Student: What surface does this antibody Fv cover on its target, a lipocalin/cytosolic fatty-acid binding domain-containing protein from Panagrolaimidae?

The target: MDAFIGKWEHVECENFDAYMKQIGVGMIQRKMAGALKPTITYEKNGNKWKITVASSVKNTVTEFELDVEFEETTPDGRKAKSTFHFENGKLIQIQKSDKDSRFERWIEGDHLITTGECEGVKYKRVNKRV

The starting design: VH: QVQLVQSGAEVKKPGSSVKVSCKASGGSSNNGYSVISWVRQAPGQGLEWMGGILLLNGFTNYAQKFQGRVTITADESTSTAYMELSSLRSEDTAVYYCARSRGRSGMSVWGQGTTVTVSS VL: DIQMTQSPSSVSTSVGDRVTITCRASQDIGDGLAWYQQKPGKAPKLLIYDYDILHSGVPSRFSGSGSGTDFTLTISTLQPEDFATYYCQQEFQLPLTFGGGTKVDIK

Tutor: It covers a largely hydrophobic helical patch, including I28, M32 and A33, and nearby loops carrying K58 and P75. Every structure and binding effect here is computed, not measured. Antibody residues carry HC or LC, for heavy or light chain, and are numbered sequentially along each; unprefixed residues are the target's.

Student: What about LC E91K with LC L96K? LC E91 grazes M27 and I28, and LC L96 rests against I28.

Tutor: Predicted binding is weaker than for the start, with no reliable pose. Two lysines probably suit this greasy patch poorly, since burying charge is costly.

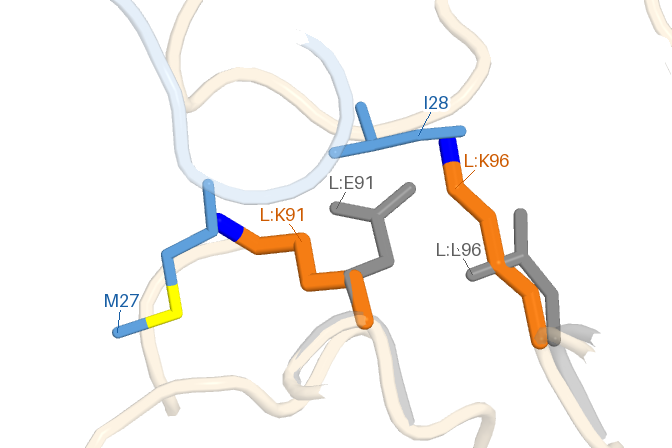
LC E91K and LC L96K overlaid on the starting pose near M27 and I28, with old side chains gray, new ones orange and target residues blue. Throughout, dashed lines are the polar contacts of just the one model drawn; the description keeps to bonds found in a majority of the models.

Student: And HC L56I with HC G103I? HC L56 brushes K58 and T60, while HC G103 shares a backbone hydrogen bond with G26.

Tutor: The pair is predicted to be deleterious, and its placement is uncertain. Glycine may permit a backbone shape that isoleucine resists.

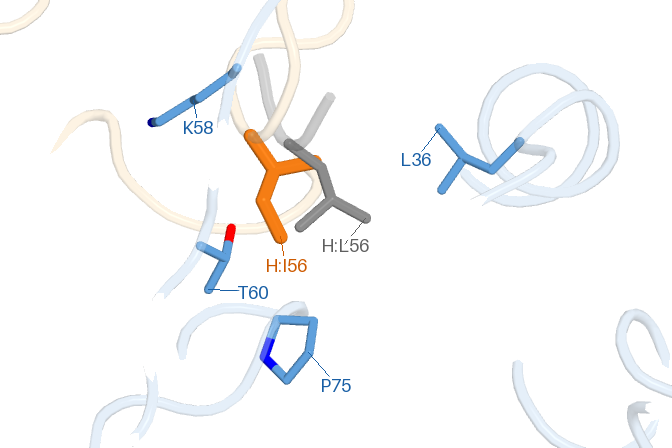
HC L56I beside L36, K58, T60 and P75.

Student: Suppose HC G103L comes with HC S101N, where the serine hydrogen-bonds to Q29 through a backbone group?

Tutor: That is computed to be unfavorable, again without a dependable pose. Both designs that replace this glycine suffer, suggesting little room there, though neither isolates it.

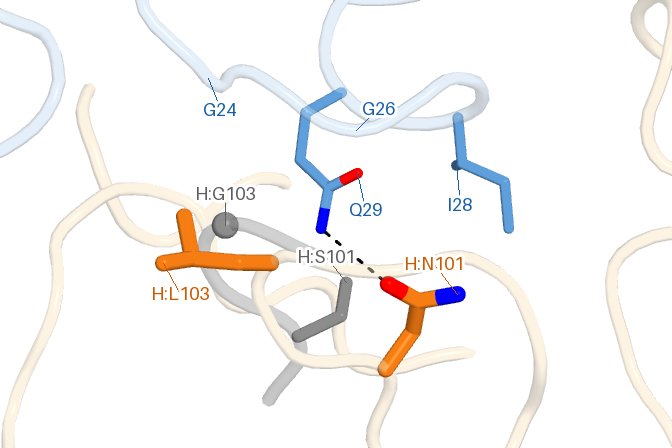
HC G103L and HC S101N near G24, G26, I28 and Q29.

Student: How about HC V35L and HC G52R? The valine meets I28, Q29 and M32; the glycine just reaches M32.

Tutor: They are predicted to be damaging. No clear pose emerges, but larger side chains could crowd the helix around M32.

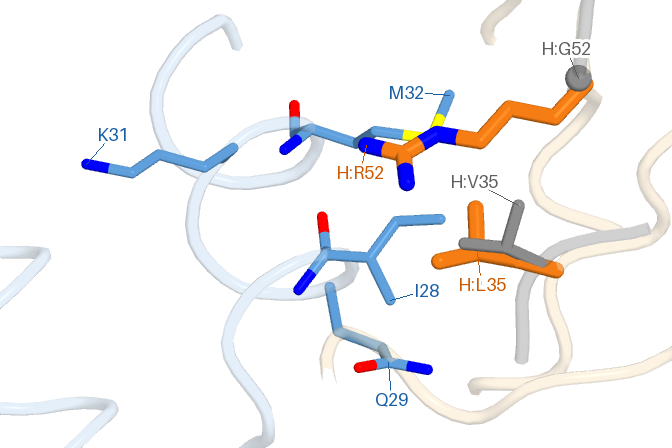
HC V35L and HC G52R overlaid on the starting pose near I28, Q29, K31 and M32.

Student: What of HC L56F and LC L96Y, replacing the leucines near K58 and T60 and against I28?

Tutor: Predicted binding is weaker, and the pose is unresolved. Either ring might be too bulky for its site.

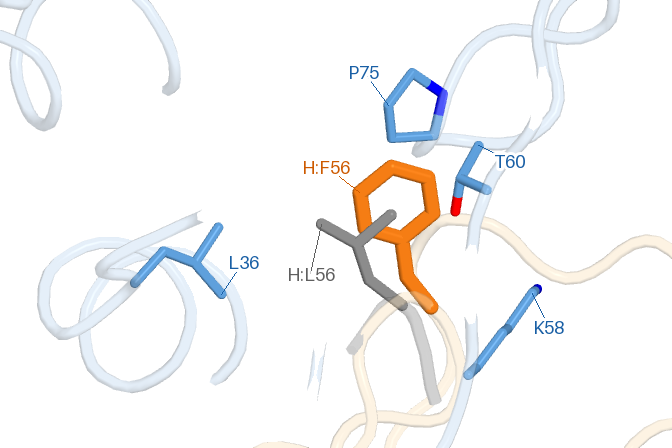
HC L56F overlaid on the starting pose near L36, K58, T60 and P75.

Student: What if HC L56I accompanies HC N57Y? The asparagine touches L36 and has a backbone hydrogen bond with S55.

Tutor: Predicted binding is far stronger, making this the running best. HC Y57 keeps those contacts and adds V53 and T60, while HC I56 meets T60 and P75 and forms a backbone hydrogen bond with K58. Elsewhere, HC L54 gains L36, HC R104 gains G24, and HC G103 bonds to Q29. The ring plausibly covers nonpolar surface beyond asparagine's reach, though the substitutions share the credit.

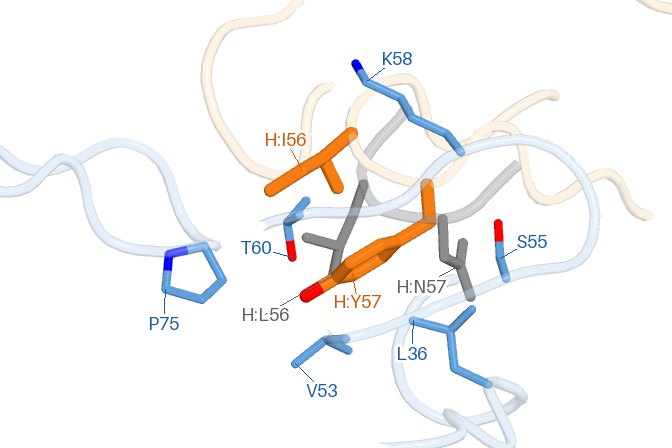
HC N57Y and HC L56I among L36, V53, S55, K58, T60 and P75.

Student: From there, what do HC S101A and LC E91T do? Both old residues now lie against I28, and the glutamate also against M27.

Tutor: They are predicted to be beneficial and join the running best. Both new residues touch I28, which likely prefers small, less polar neighbors to a serine and a charge.

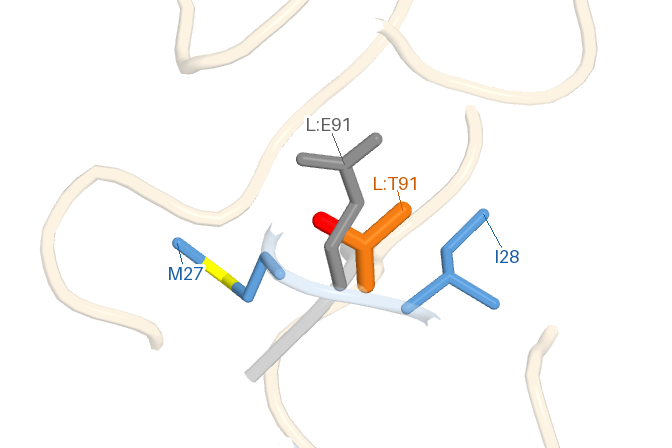
LC E91T beside M27 and I28.

Student: And HC S29L with HC N30D? The serine has no lasting contact; the asparagine touches G77 and hydrogen-bonds to its backbone.

Tutor: The pair is predicted to be neutral, so the running best stands. Neither new residue holds a contact, suggesting that the G77 bond is dispensable.

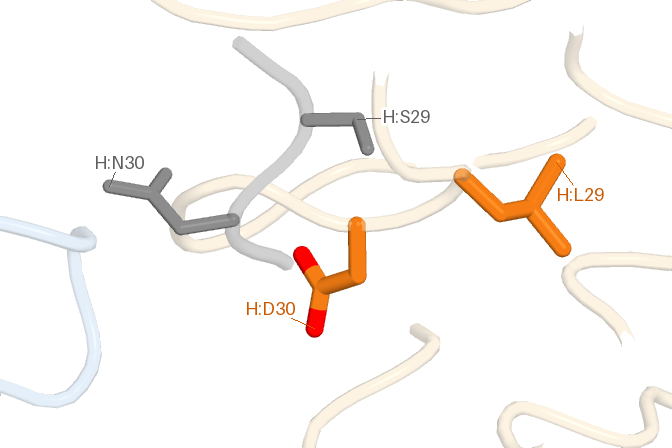
HC N30D and HC S29L, with the earlier binder overlaid on the new pose.

Student: What about HC R102A and LC F92Y? The arginine skims Q29 and G77, the phenylalanine M27 and K31.

Tutor: This design is computed to be favorable and becomes the running best. HC A102 skims only Q29, and LC Y92 keeps the same light contacts, so the contacts leave the gain unexplained.

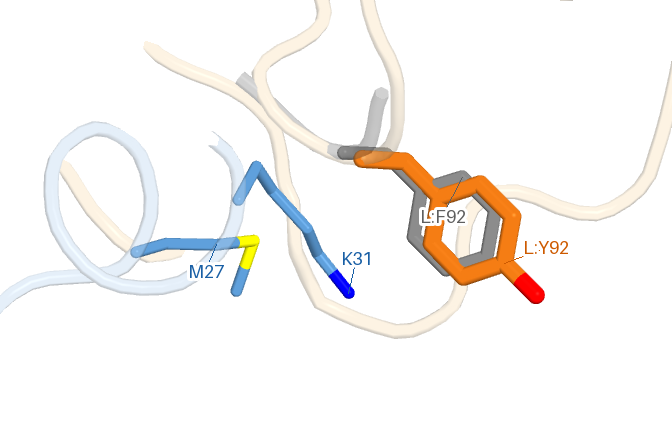
LC F92Y near M27 and K31.

Student: Then HC G58A with LC I53K? The glycine grazes V57 and K58, and the isoleucine has no stable contact.

Tutor: These are predicted to be advantageous and are carried forward. HC A58 settles against V57 and K58, and HC Y57 gains a hydrogen bond to T60. The methyl may fill a small gap, though LC K53, still without steady contact, could contribute indirectly.

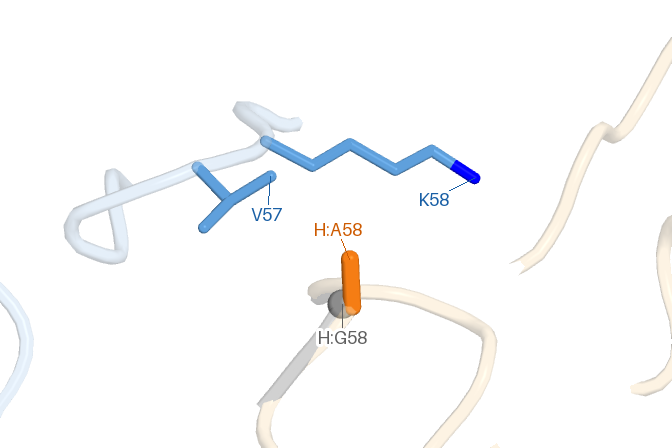
HC G58A beside V57 and K58.

Student: How do HC L55W and HC A101V fare? The leucine has a backbone hydrogen bond with K58, and the alanine touches I28.

Tutor: Predicted binding is far weaker. HC W55 keeps the bond and HC V101 adds Q29, but HC V35 loses I28, HC I56 loses T60, and HC Y57 loses its T60 hydrogen bond. Added bulk may shift the binder.

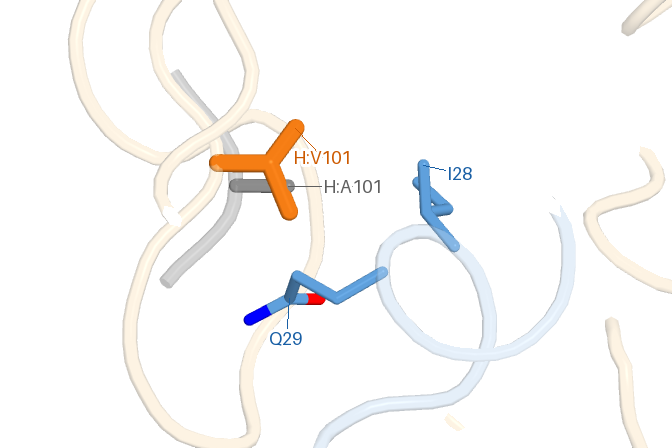
HC A101V beside I28 and Q29.

Student: And HC A101Y at that I28 contact, with HC N31Q, where the asparagine brushes D76 and G77?

Tutor: That is predicted to be severely damaging. HC Y101 reaches I28 and Q29, but HC M107 loses I28 and HC Q31 holds no contact. HC position 101 seems to need a small residue, although every change there has a partner.

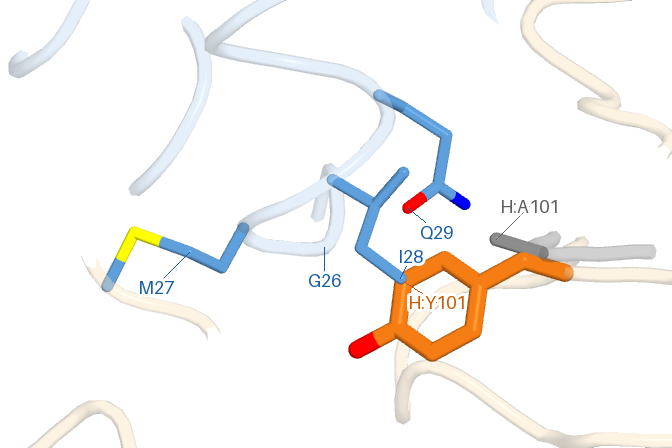
HC A101Y among G26, M27, I28 and Q29.

Student: What about HC I53Y and HC F59L? The isoleucine just reaches M32; the phenylalanine covers A35 and L36.

Tutor: The design is computed to be unfavorable. HC Y53 still only grazes M32, and HC L59 keeps just L36. HC I56 regains a backbone bond with K58, but HC Y57 loses V53 and its T60 hydrogen bond. Perhaps the phenylalanine both covers the helix and braces that tyrosine.

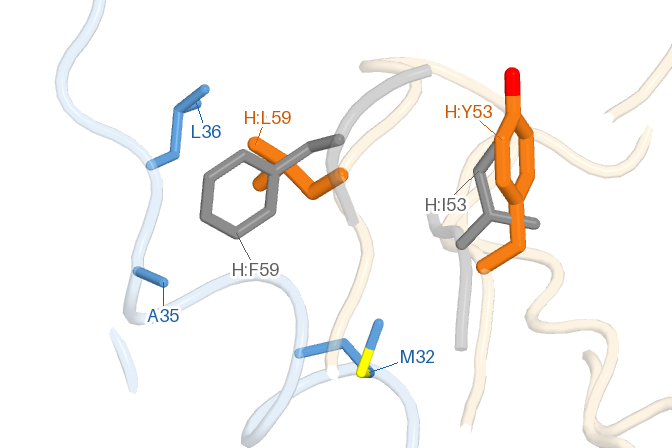
HC F59L and HC I53Y near M32, A35 and L36.

Student: And HC T60E with LC D31T? The threonine skims M32, and the aspartate forms a salt bridge with K21.

Tutor: They are predicted to be deleterious. HC E60 brushes M32 and V57, LC T31 brushes M27, and HC I56 bonds to K58. Losing the salt bridge is a likely cost, as may be placing charge near nonpolar residues.

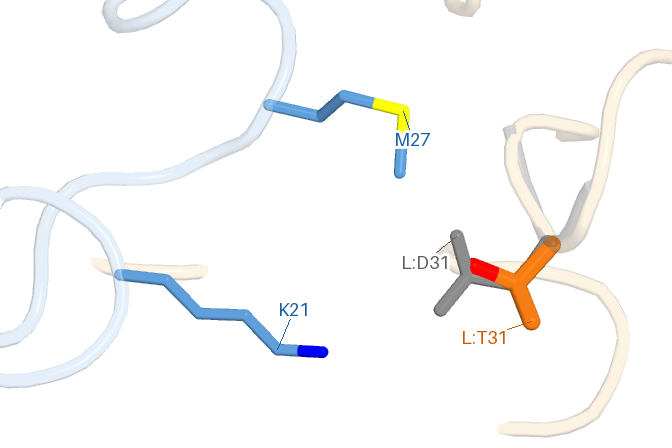
LC D31T near K21 and M27.

Student: Suppose HC T60W replaces that threonine near M32, alongside LC T91M, where the old residue meets M27 and I28?

Tutor: Predicted binding is weaker, although HC W60 lies against V57, LC M91 keeps both contacts, and HC N30 bonds to the G77 backbone. The contacts offer no clear explanation.

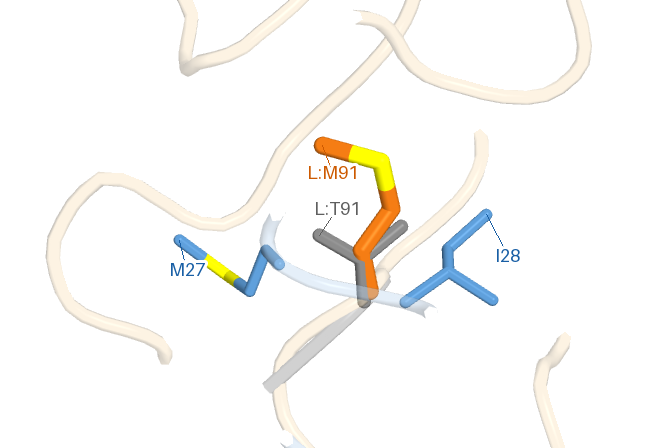
LC T91M beside M27 and I28.

Student: What about restoring the starting residues with HC I56L and HC Y57N? The isoleucine touches T60 and P75; the tyrosine touches L36, V53 and T60 and hydrogen-bonds to S55 and T60.

Tutor: Reversal is computed to be unfavorable. HC N57 touches only S55, while HC L56 keeps P75 and bonds to K58. LC Y92 gains a backbone bond with K31, but HC Y33 loses Q29 and HC A58 loses K58. This supports the pair's value without separating the two.

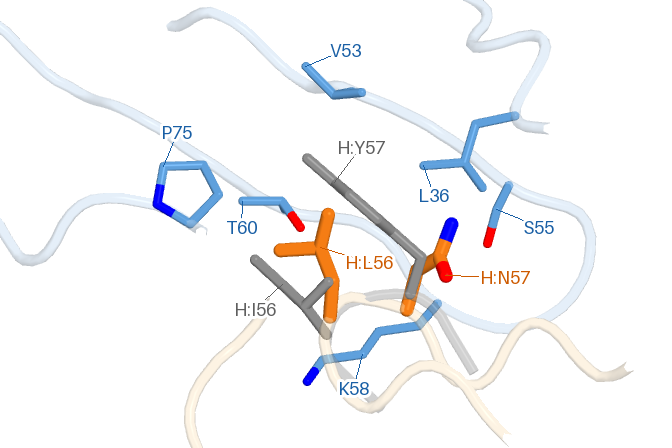
HC Y57N and HC I56L among L36, V53, S55, K58, T60 and P75.

Student: Which design is best overall?

Tutor: The one carrying HC L56I, HC N57Y, HC G58A, HC S101A, HC R102A, LC I53K, LC E91T and LC F92Y. Its predicted binding is far stronger than the start's, with a confidently modelled interface.

Its sequence: VH: QVQLVQSGAEVKKPGSSVKVSCKASGGSSNNGYSVISWVRQAPGQGLEWMGGILLIYAFTNYAQKFQGRVTITADESTSTAYMELSSLRSEDTAVYYCARAAGRSGMSVWGQGTTVTVSS VL: DIQMTQSPSSVSTSVGDRVTITCRASQDIGDGLAWYQQKPGKAPKLLIYDYDKLHSGVPSRFSGSGSGTDFTLTISTLQPEDFATYYCQQTYQLPLTFGGGTKVDIK

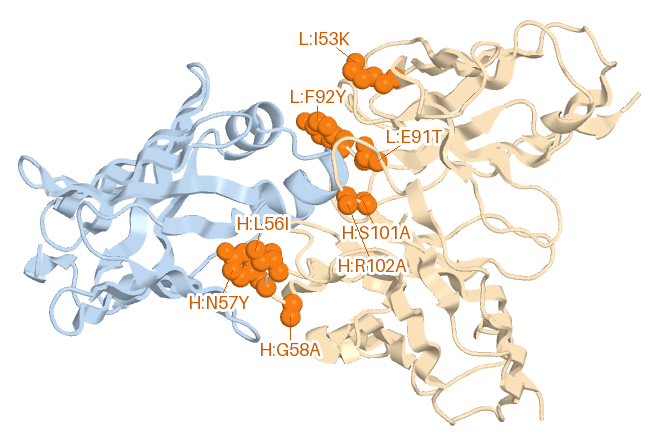
The final complex, with the target pale blue, the binder pale orange and changed side chains as orange spheres.

Student: So what does this target want from a binder?

Tutor: The predictions favor compact, uncharged side chains around I28 and M32: HC V35, HC L54, HC A101, LC T91, LC L94 and LC L96. They favor aromatics on the broader surfaces, with HC Y33 between M20 and P75, HC Y57 across L36, V53 and T60, and HC F59 over A35. HC I56 and HC A58 fit the region around K58.

The modelled polar anchors are the backbone of HC G103 at G26 and salt bridges from LC D31 to K21 and HC E76 to K58. With the caution that all substitutions come in pairs, the predictions argue against charge beside I28, bulk at HC positions 101 and 103, and giving up the aromatic rings over L36.